A phenylalanine in a loop gives this site on the sulfur carrier protein ThiS its character: a large aromatic side chain, with small alanines and glycines close by and an arginine a few residues further on. ThiS is a small bacterial protein that carries sulfur for thiamin synthesis. The binder is a nanobody.

Target, ThiS: MNHALPPDPPRATVTLGGEPHPLLPGDTLAALLQRLGHAPEAVATAVNGAFVARALRDSHVLRDGDQVHCFKPIVGG

Starting nanobody, the first parent sequence: DVQLVESGGGLVHPGGSLRLSCAASGRTSSIFAVGWFRQAPGKDREFVAAILVGSGGTYYADSVQGRFTISRDNDKNSVYLQMNSLKPEDTAVYYCAAELDDDDVSESGEAVYWGRGTQVTVSS

Predicted complex (target, then binder):
Amino acid sequence: MNHALPPDPPRATVTLGGEPHPLLPGDTLAALLQRLGHAPEAVATAVNGAFVARALRDSHVLRDGDQVHCFKPIVGG
Amino acid sequence: DVQLVESGGGLVHPGGSLRLSCAASGRTSSIFAVGWFRQAPGKDREFVAAILVGSGGTYYADSVQGRFTISRDNDKNSVYLQMNSLKPEDTAVYYCAAELDDDDVSESGEAVYWGRGTQVTVSS
């Protein structure tokens, strides 16, 4: 670990369905979905042009500029 | 575990239509979702459309909404992408991908499977 890093820029974001969405430090895809209130077993997700399987969401760290899509089976139902 | 084969690509003029097919074989009862992704030369791969197998829910990238329709054949292990009103910016290799249900992911670790891609070219 380097000891003196420059100050970070403003909070990192992803796109969620094409709209900017802020990230928390160290956000995983699972943490983002939990914050959005999505039932994890009922949705599929893609990041940067690839599905991220439900079992891998806890280990998938999101980064600034990632393109996220969340596919819910029935909205408003 | 799951094999995916895309077909239906080709050359078409702007405004034309193509129908892509994704034929799945192997452990197809384990599939949770099927999607189409595309990659144009020099660009990152991007999401196009997806269908959830259980609910039948469909989802589209903004750039294709209203022009593309994803569907699934209940009697076959096939998913289709009907592409209408094609534009030059739709030119790409189109890949089919499948995500397996969590309960069916094996110890060998593969949860997402890809086809080899089919070329779509929209040009005057």
């Amino acid at each position: 670990m380097n000891h003196a890093l420059p100050p970070d820029p403003p909070r990192a974001t992803v796109t969620l369905g094409g709209e900017p969405h802020p990230l928390l430090p160290g956000d995983t895809l699972a943490a983002l979905l939990q914050r959005l209130g999505h039932a994890p077993e009922a949705v599929a997700t893609a990041v940067n042009g690839a599905f991220v399987a439900r079992a891998l969401r806890d280990s998938h760290v999101l980064r600034d500029g990632d393109q996220v899509h969340c596919f819910k089976p029935i909205v408003g139902g | 575990d799951v094999q995916l084969v895309e077909s239906g690509g080709g050359l078409v003029h702007p405004g034309g239509s193509l129908r892509l097919s994704c034929a799945a074989s192997g452990r197809t009862s384990s599939i949770f979702a099927v999607g189409w992704f595309r990659q144009a030369p020099g660009k990152d791969r991007e999401f196009v459309a997806a269908i959830l197998v259980g609910s039948g829910g469909t989802y589209y990238a903004d750039s294709v909404q209203g022009r593309f329709t994803i569907s699934r054949d209940n009697d076959k292990n096939s998913v289709y992408l009907q592409m209408n009103s094609l534009k030059p910016e739709d030119t790409a290799v189109y890949y089919c991908a499948a995500e397996l249900d969590d309960d069916d992911v094996s110890e060998s670790g593969e949860a997402v499977y890809w086809g080899r891609g089919t070329q779509v070219t929209v040009s005057s």

The phenylalanine is target Phe51. In the starting model, binder Ala33, Phe37, Ala97, Glu99 and Val112 all pack against it. Binder Asp101 and Asp102 form salt bridges with target Arg54, while binder Phe47, Ala50, Leu52 and Tyr59 cover the strand and loop from target His69 to Lys72. Nothing here was measured in a laboratory: the structures are modelled, and each effect is called from the interface score of a structure prediction model. Each round is compared with the parent sequence, which changes only when a variant surpasses it.

## Round 1: F32L + Y59N

F32L in CDR1 and Y59N in CDR2 are together inferior by the score. Binder Phe32 packs on target Val43, Ala44 and Arg54; Leu32 holds none of these steadily. Tyr59 packs on target Phe71 and Lys72 and hydrogen-bonds to the Lys72 backbone, whereas Asn59 keeps only Phe71. The loss of two aromatic rings probably costs more than the few contacts gained nearby, though the pair cannot be separated. The parent sequence stays.

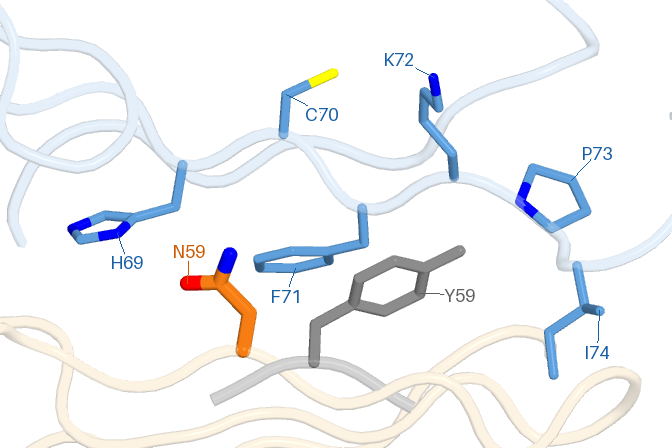
Close-up of Y59N, old side chain gray and new one orange, with target His69, Phe71 and Lys72 among the residues in blue. Throughout, dashed lines are the polar contacts of just the one model drawn; the description keeps to bonds found in a majority of the models.

## Round 2: L52V + D101N

Pairing L52V in CDR2 with D101N in CDR3 is far inferior by the score. Binder Leu52 packs on target Lys72, but Val52 only grazes Ala42, Ala44 and Phe71. Asp101 has a salt bridge with target Arg54; Asn101 makes slight contact there. Asparagine has no charge to offer the arginine, a likely part of the loss. The parent sequence is unchanged.

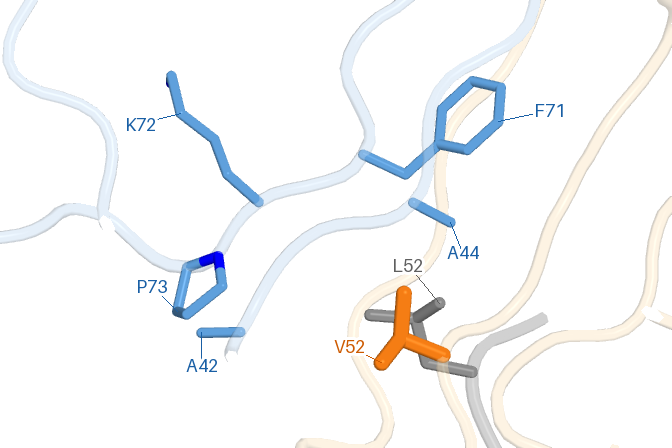
Close-up of L52V, with target Ala44, Phe71 and Lys72 among the residues drawn.

## Round 3: G57L + D102E

With G57L in CDR2 and D102E in CDR3, the variant is inferior by the score. Binder Gly57 has no steady contact, and Leu57 adds packing on target Pro73. Asp102 packs on target Arg54 and Ala55, with a salt bridge to the first and a hydrogen bond to the backbone of the second; Glu102 keeps only packing on Arg54. The charge is the same, so the longer side chain may simply fit less well. Neither substitution is kept.

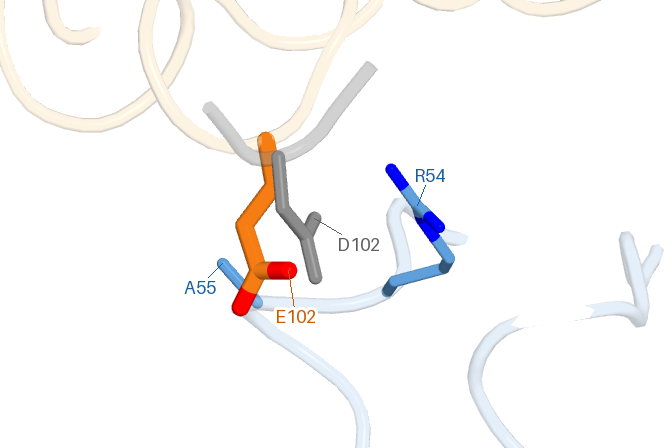
Close-up of D102E beside target Arg54 and Ala55.

## Round 4: A50L + D102F

A50L in CDR2, joined by D102F in CDR3, is far inferior by the score. Binder Ala50 packs on target Phe71, and Asp102 holds Arg54 and Ala55 as before. The variant has no trustworthy predicted placement, so its new contacts cannot be read. Added bulk at 50 and lost charge at 102 are both plausible causes. The parent sequence carries on.

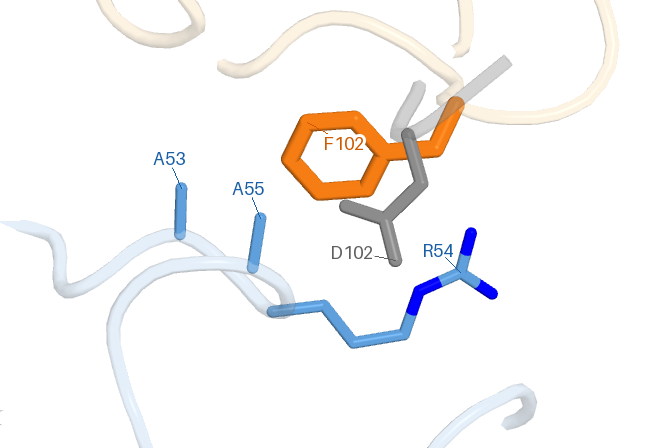
Close-up of D102F, with target Ala53, Arg54 and Ala55.

## Round 5: G35R + G57L

The combination of G35R in CDR1 and G57L in CDR2 is far inferior by the score. Binder Gly35 lies lightly against target Phe51, and Gly57 has no steady partner. The model cannot place the variant reliably. A long, charged arginine probably suits the space beside an aromatic ring poorly, but G57L may contribute. Both glycines remain.

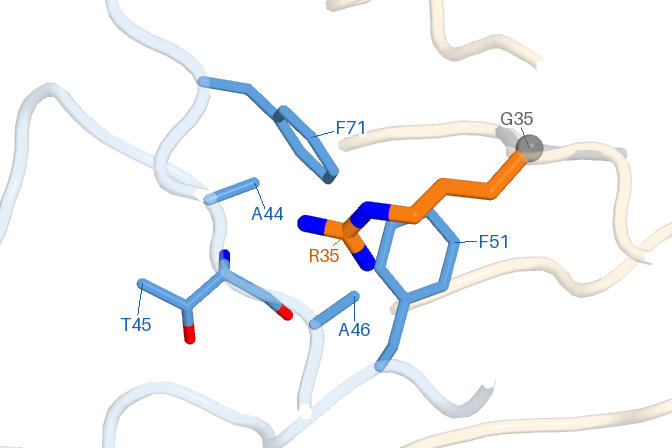
Close-up of G35R laid onto the earlier design's pose, with target Phe51 and Phe71 among the residues drawn.

## Round 6: A98F + E99Y

Two neighbors in CDR3 change here, A98F and E99Y, and the result is far inferior by the score. Binder Ala98 just reaches target Phe51. Glu99 packs on Phe51 and Ala53 and hydrogen-bonds to the backbone of Arg54. No dependable arrangement is predicted for the replacements. Two large rings may crowd this area, but the model does not show how. The parent sequence holds.

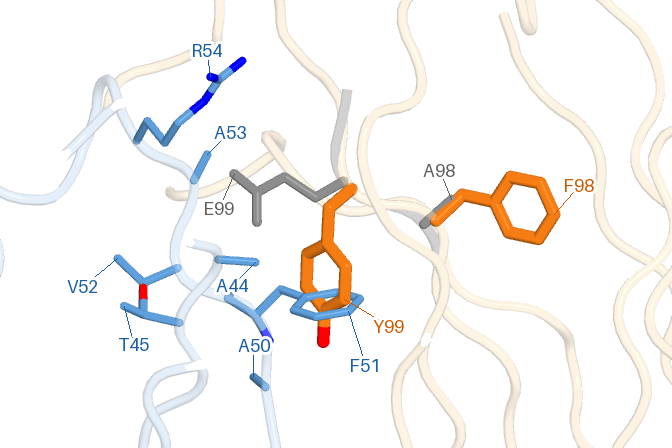
Close-up of A98F and E99Y laid onto the earlier design's pose, with target Phe51, Ala53 and Arg54 among the residues drawn.

## Round 7: V34M + G57T

V34M in CDR1 plus G57T in CDR2 is far inferior by the score. Binder Val34 makes only slight contact with target Phe51, and Gly57 has none that is steady. Because the variant's predicted position is unreliable, the contacts do not explain so large a drop. The parent sequence is retained.

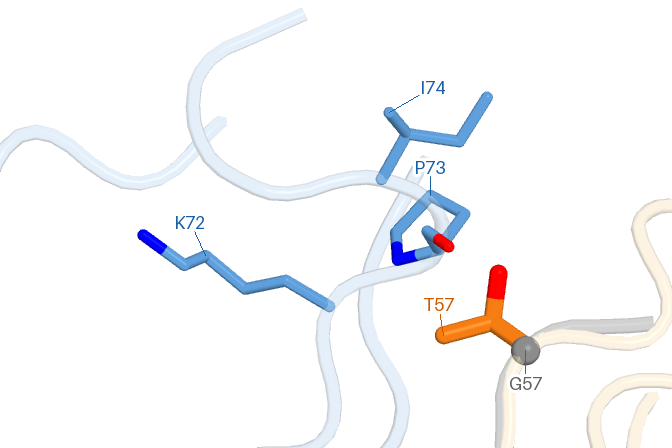
Close-up of G57T laid onto the earlier design's pose, with target Lys72, Pro73 and Ile74.

## Round 8: G35L + A50V

G35L in CDR1 and A50V in CDR2 enlarge two small residues, and the variant is far inferior by the score. Binder Gly35 sits lightly by target Phe51, while Ala50 packs on Phe71. The model gives the new pair no secure position. Extra bulk between these two aromatic residues is a reasonable suspect, with the blame shared between the substitutions. Neither goes forward.

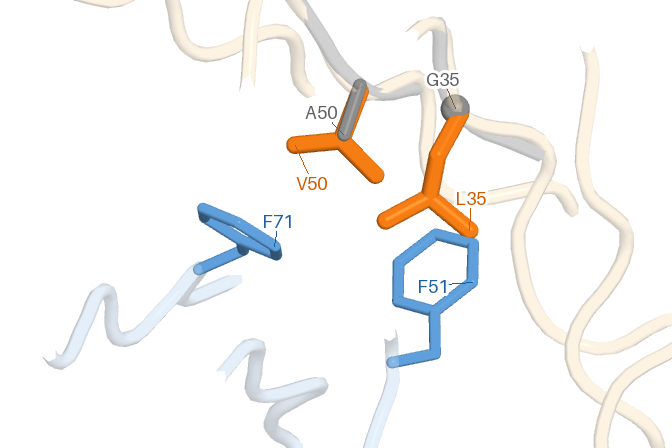
Close-up of G35L and A50V laid onto the earlier design's pose, with target Phe51 and Phe71.

## Round 9: E107D

E107D, in CDR3, is level with the parent sequence by the score. Neither binder Glu107 nor Asp107 has a steady contact with the target, and both are negatively charged, which probably explains why so little changes. With no gain, the substitution is left out.

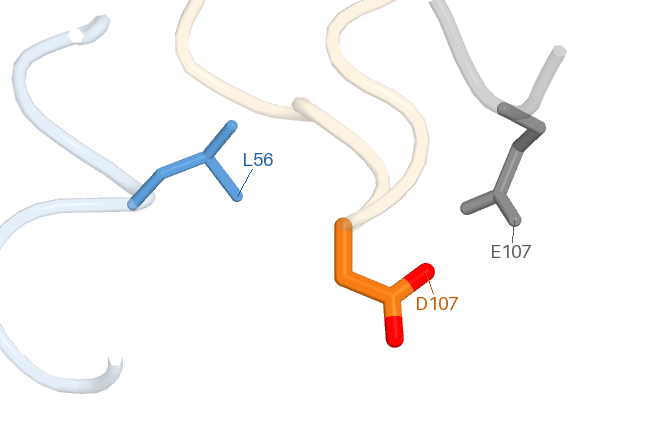
Close-up of E107D, the old binder laid onto the new pose, with target Leu56.

## Round 10: L52V + V112L

L52V in CDR2 returns, now beside V112L in CDR3, and the variant is far inferior by the score. Binder Leu52 packs on target Lys72 and Val112 on Phe51. The predicted pose of the replacements is too uncertain to interpret. Shortening residue 52 may again cost hydrophobic contact, but V112L is not tested separately. The parent sequence keeps both original residues.

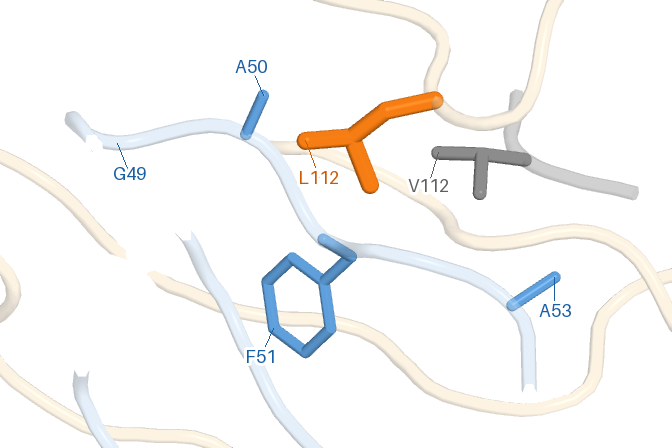
Close-up of V112L, with target Phe51 and Ala53 among the residues drawn.

## Round 11: F32Y

F32Y, a lone substitution in CDR1, is far inferior by the score. Binder Tyr32 keeps the packing of Phe32 on target Val43, Ala44 and Arg54 and adds hydrogen bonds to the backbone of Glu41 and Val43. The contacts alone would suggest a gain, so they do not explain the result. Phe32 stays.

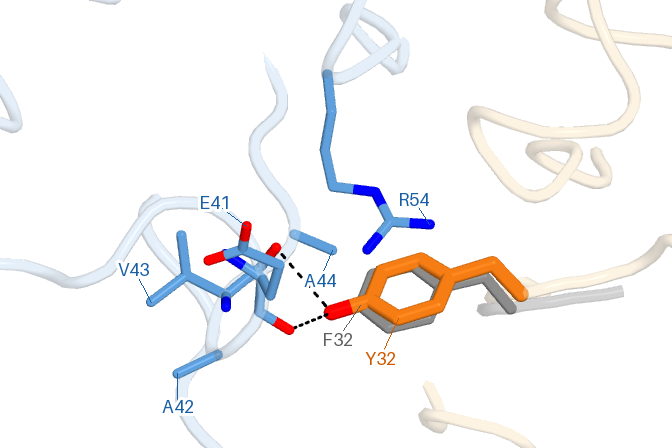
Close-up of F32Y, with target Glu41, Val43, Ala44 and Arg54 among the residues drawn.

## Round 12: G35M + L100Q

G35M in CDR1 with L100Q in CDR3 is far inferior by the score. Binder Gly35 touches target Phe51 lightly; Leu100 has no steady contact. The variant lacks a credible modelled pose. Methionine's size at position 35 is a possible cause, but L100Q cannot be excluded. The parent sequence stands.

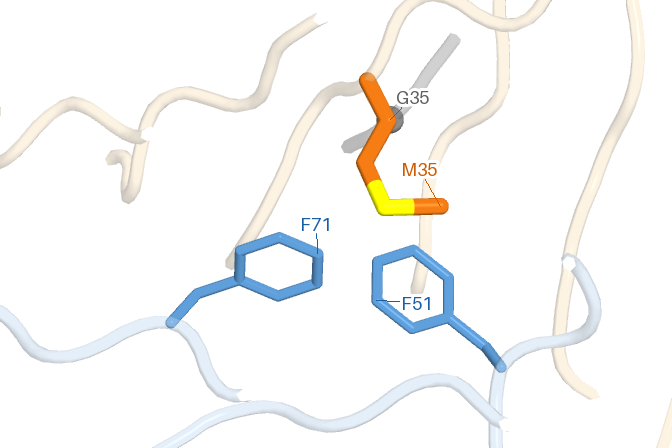
Close-up of G35M, with target Phe51 and Phe71.

## Round 13: Y59M + D102E

Y59M in CDR2 and D102E in CDR3 give a variant that is inferior by the score. Binder Met59 packs on target His69 and Phe71 but loses Tyr59's packing and backbone hydrogen bond at Lys72. Glu102 merely brushes Arg54, without Asp102's salt bridge or its link to Ala55. The lost polar contacts probably outweigh the new packing. Nothing is carried forward.

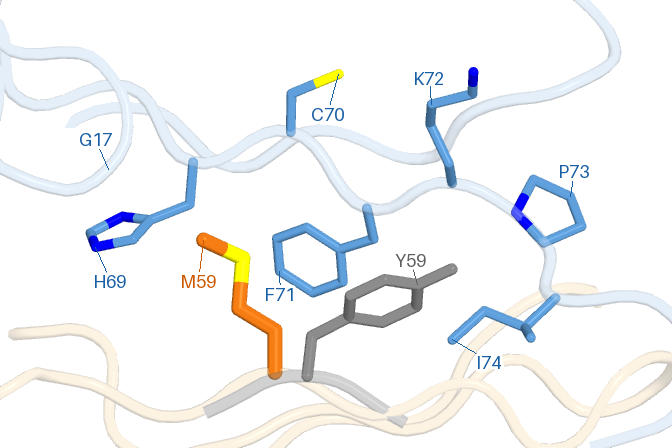
Close-up of Y59M, with target His69, Phe71 and Lys72 among the residues drawn.

## Round 14: A50G

A50G, alone in CDR2, is superior by the score and becomes the parent sequence. Binder Gly50 only skims target Phe71, where Ala50 packs. Around it, Tyr59 gives up Lys72 for packing on His69 and a hydrogen bond to the Gly17 backbone, Arg45 packs on Gly49, and Asp102 loses its hydrogen bond to Ala55. The smaller residue may let the surrounding side chains settle differently.

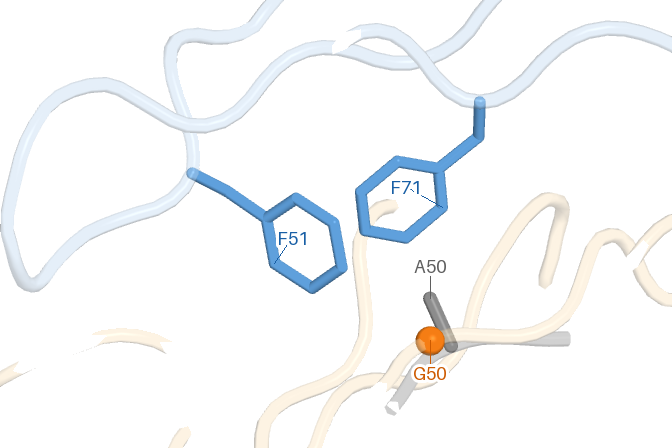
Close-up of A50G, with target Phe51 and Phe71.

## Round 15: A33I + G50Y

A33I in CDR1 and G50Y in CDR2 are far inferior by the score as a pair. Binder Ala33 packs on target Phe51, and Gly50 lies lightly on Phe71. The model finds no convincing place for the larger residues. Bulk is again the likely difficulty, with the two positions untested apart. The parent sequence keeps Ala33 and Gly50.

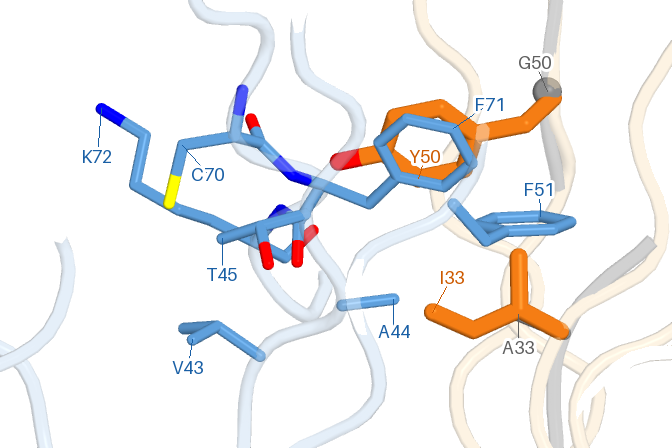
Close-up of A33I and G50Y laid onto the earlier design's pose, with target Phe51 and Phe71 among the residues drawn.

## Round 16: D102Y + V112I

D102Y and V112I, both in CDR3, are superior by the score, and both enter the parent sequence. Binder Asp102, which by now has only slight contact with target Arg54, gives way to Tyr102, which packs on Arg54 and Ala55. Ile112 keeps Val112's packing on Phe51 and adds Ala53, a contact that Glu99 loses. Greater hydrophobic and aromatic surface probably helps, though the shares are unknown.

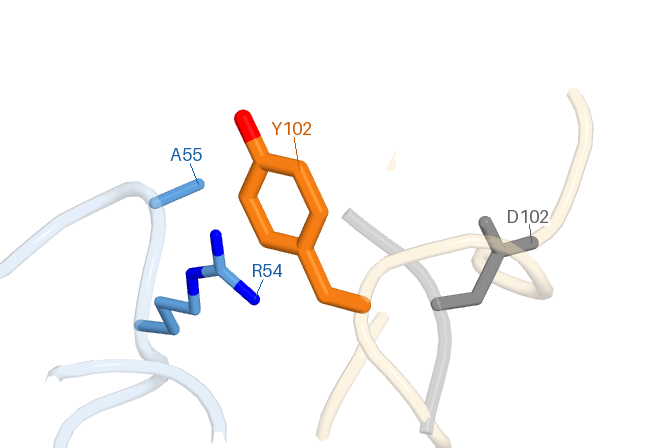
Close-up of D102Y beside target Arg54 and Ala55.

## Round 17: G35A + Y59E

G35A in CDR1 together with Y59E in CDR2 is superior by the score, and both are adopted. Binder Ala35 packs on target Phe51 and Phe71, where Gly35 barely meets Phe51. Tyr59 packs on Cys70 and Phe71; Glu59 keeps both and adds packing and a hydrogen bond to His69. A small nonpolar residue at 35 and a polar one at 59 plausibly suit these neighbors, but the pair is not separated.

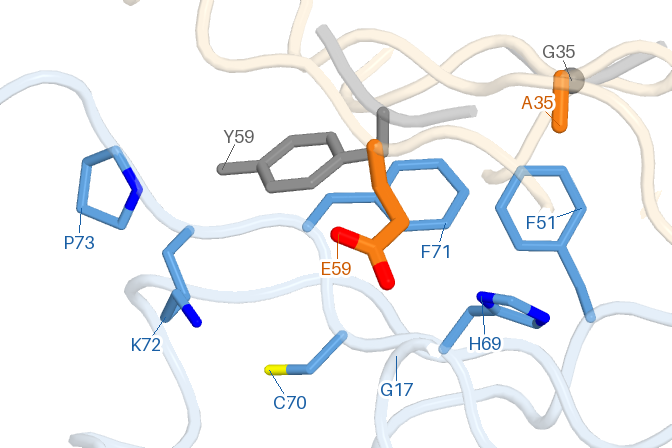
Close-up of G35A and Y59E, with target Phe51, His69, Cys70 and Phe71 among the residues drawn.

## The best design

The best design overall is the Round 17 variant, carrying G35A, A50G, Y59E, D102Y and V112I. It is far superior to the starting nanobody by the score, and its predicted interface is confident.

Best nanobody: DVQLVESGGGLVHPGGSLRLSCAASGRTSSIFAVAWFRQAPGKDREFVAGILVGSGGTEYADSVQGRFTISRDNDKNSVYLQMNSLKPEDTAVYYCAAELDYDDVSESGEAIYWGRGTQVTVSS

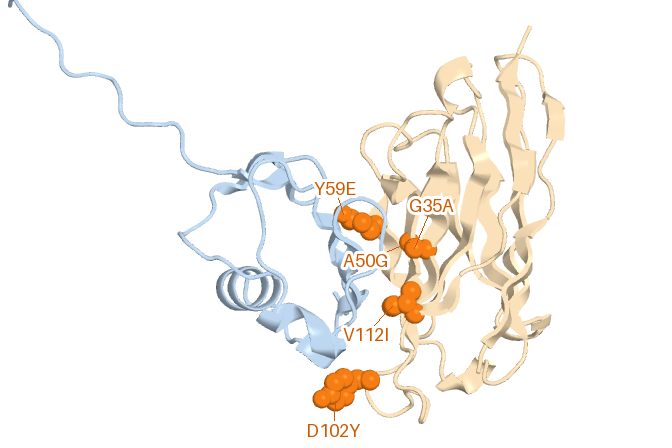
The whole modelled complex, target pale blue and nanobody pale orange, with the substituted side chains as orange spheres.

## What this target wants from a binder

The predictions favor a close, largely nonpolar fit around target Phe51 and Phe71. In the best model, binder Ala33, Ala35, Phe37, Ala97 and Ile112 pack on Phe51, while Phe47, Leu52 and Glu59 cover Phe71. Small residues look safest at 33, 35 and 50: every larger choice tried there fares far worse, though always alongside another substitution. Only A50G is tested alone. Leucine is the better-supported choice at 52, since valine fails in both of its pairings, and Phe32 is best left alone, because even tyrosine is predicted to be much poorer.

Around target Arg54 and Ala55, the model supports tyrosine at binder 102 when isoleucine is at 112. Glutamate at 102 does worse in both of its pairings, and phenylalanine fails alongside A50L, so aromaticity alone is no guarantee. Glu99, which hydrogen-bonds to the Arg54 backbone, is worth keeping. At 59, glutamate reaches target His69 and appears in a favored pair, while asparagine and methionine appear in weaker ones. Gly57 is also best kept, since leucine and threonine bring no predicted benefit in any pairing. The things to avoid are added bulk beside the two phenylalanines and the assumption that more contacts mean a better score: F32Y gains hydrogen bonds and still falls far behind.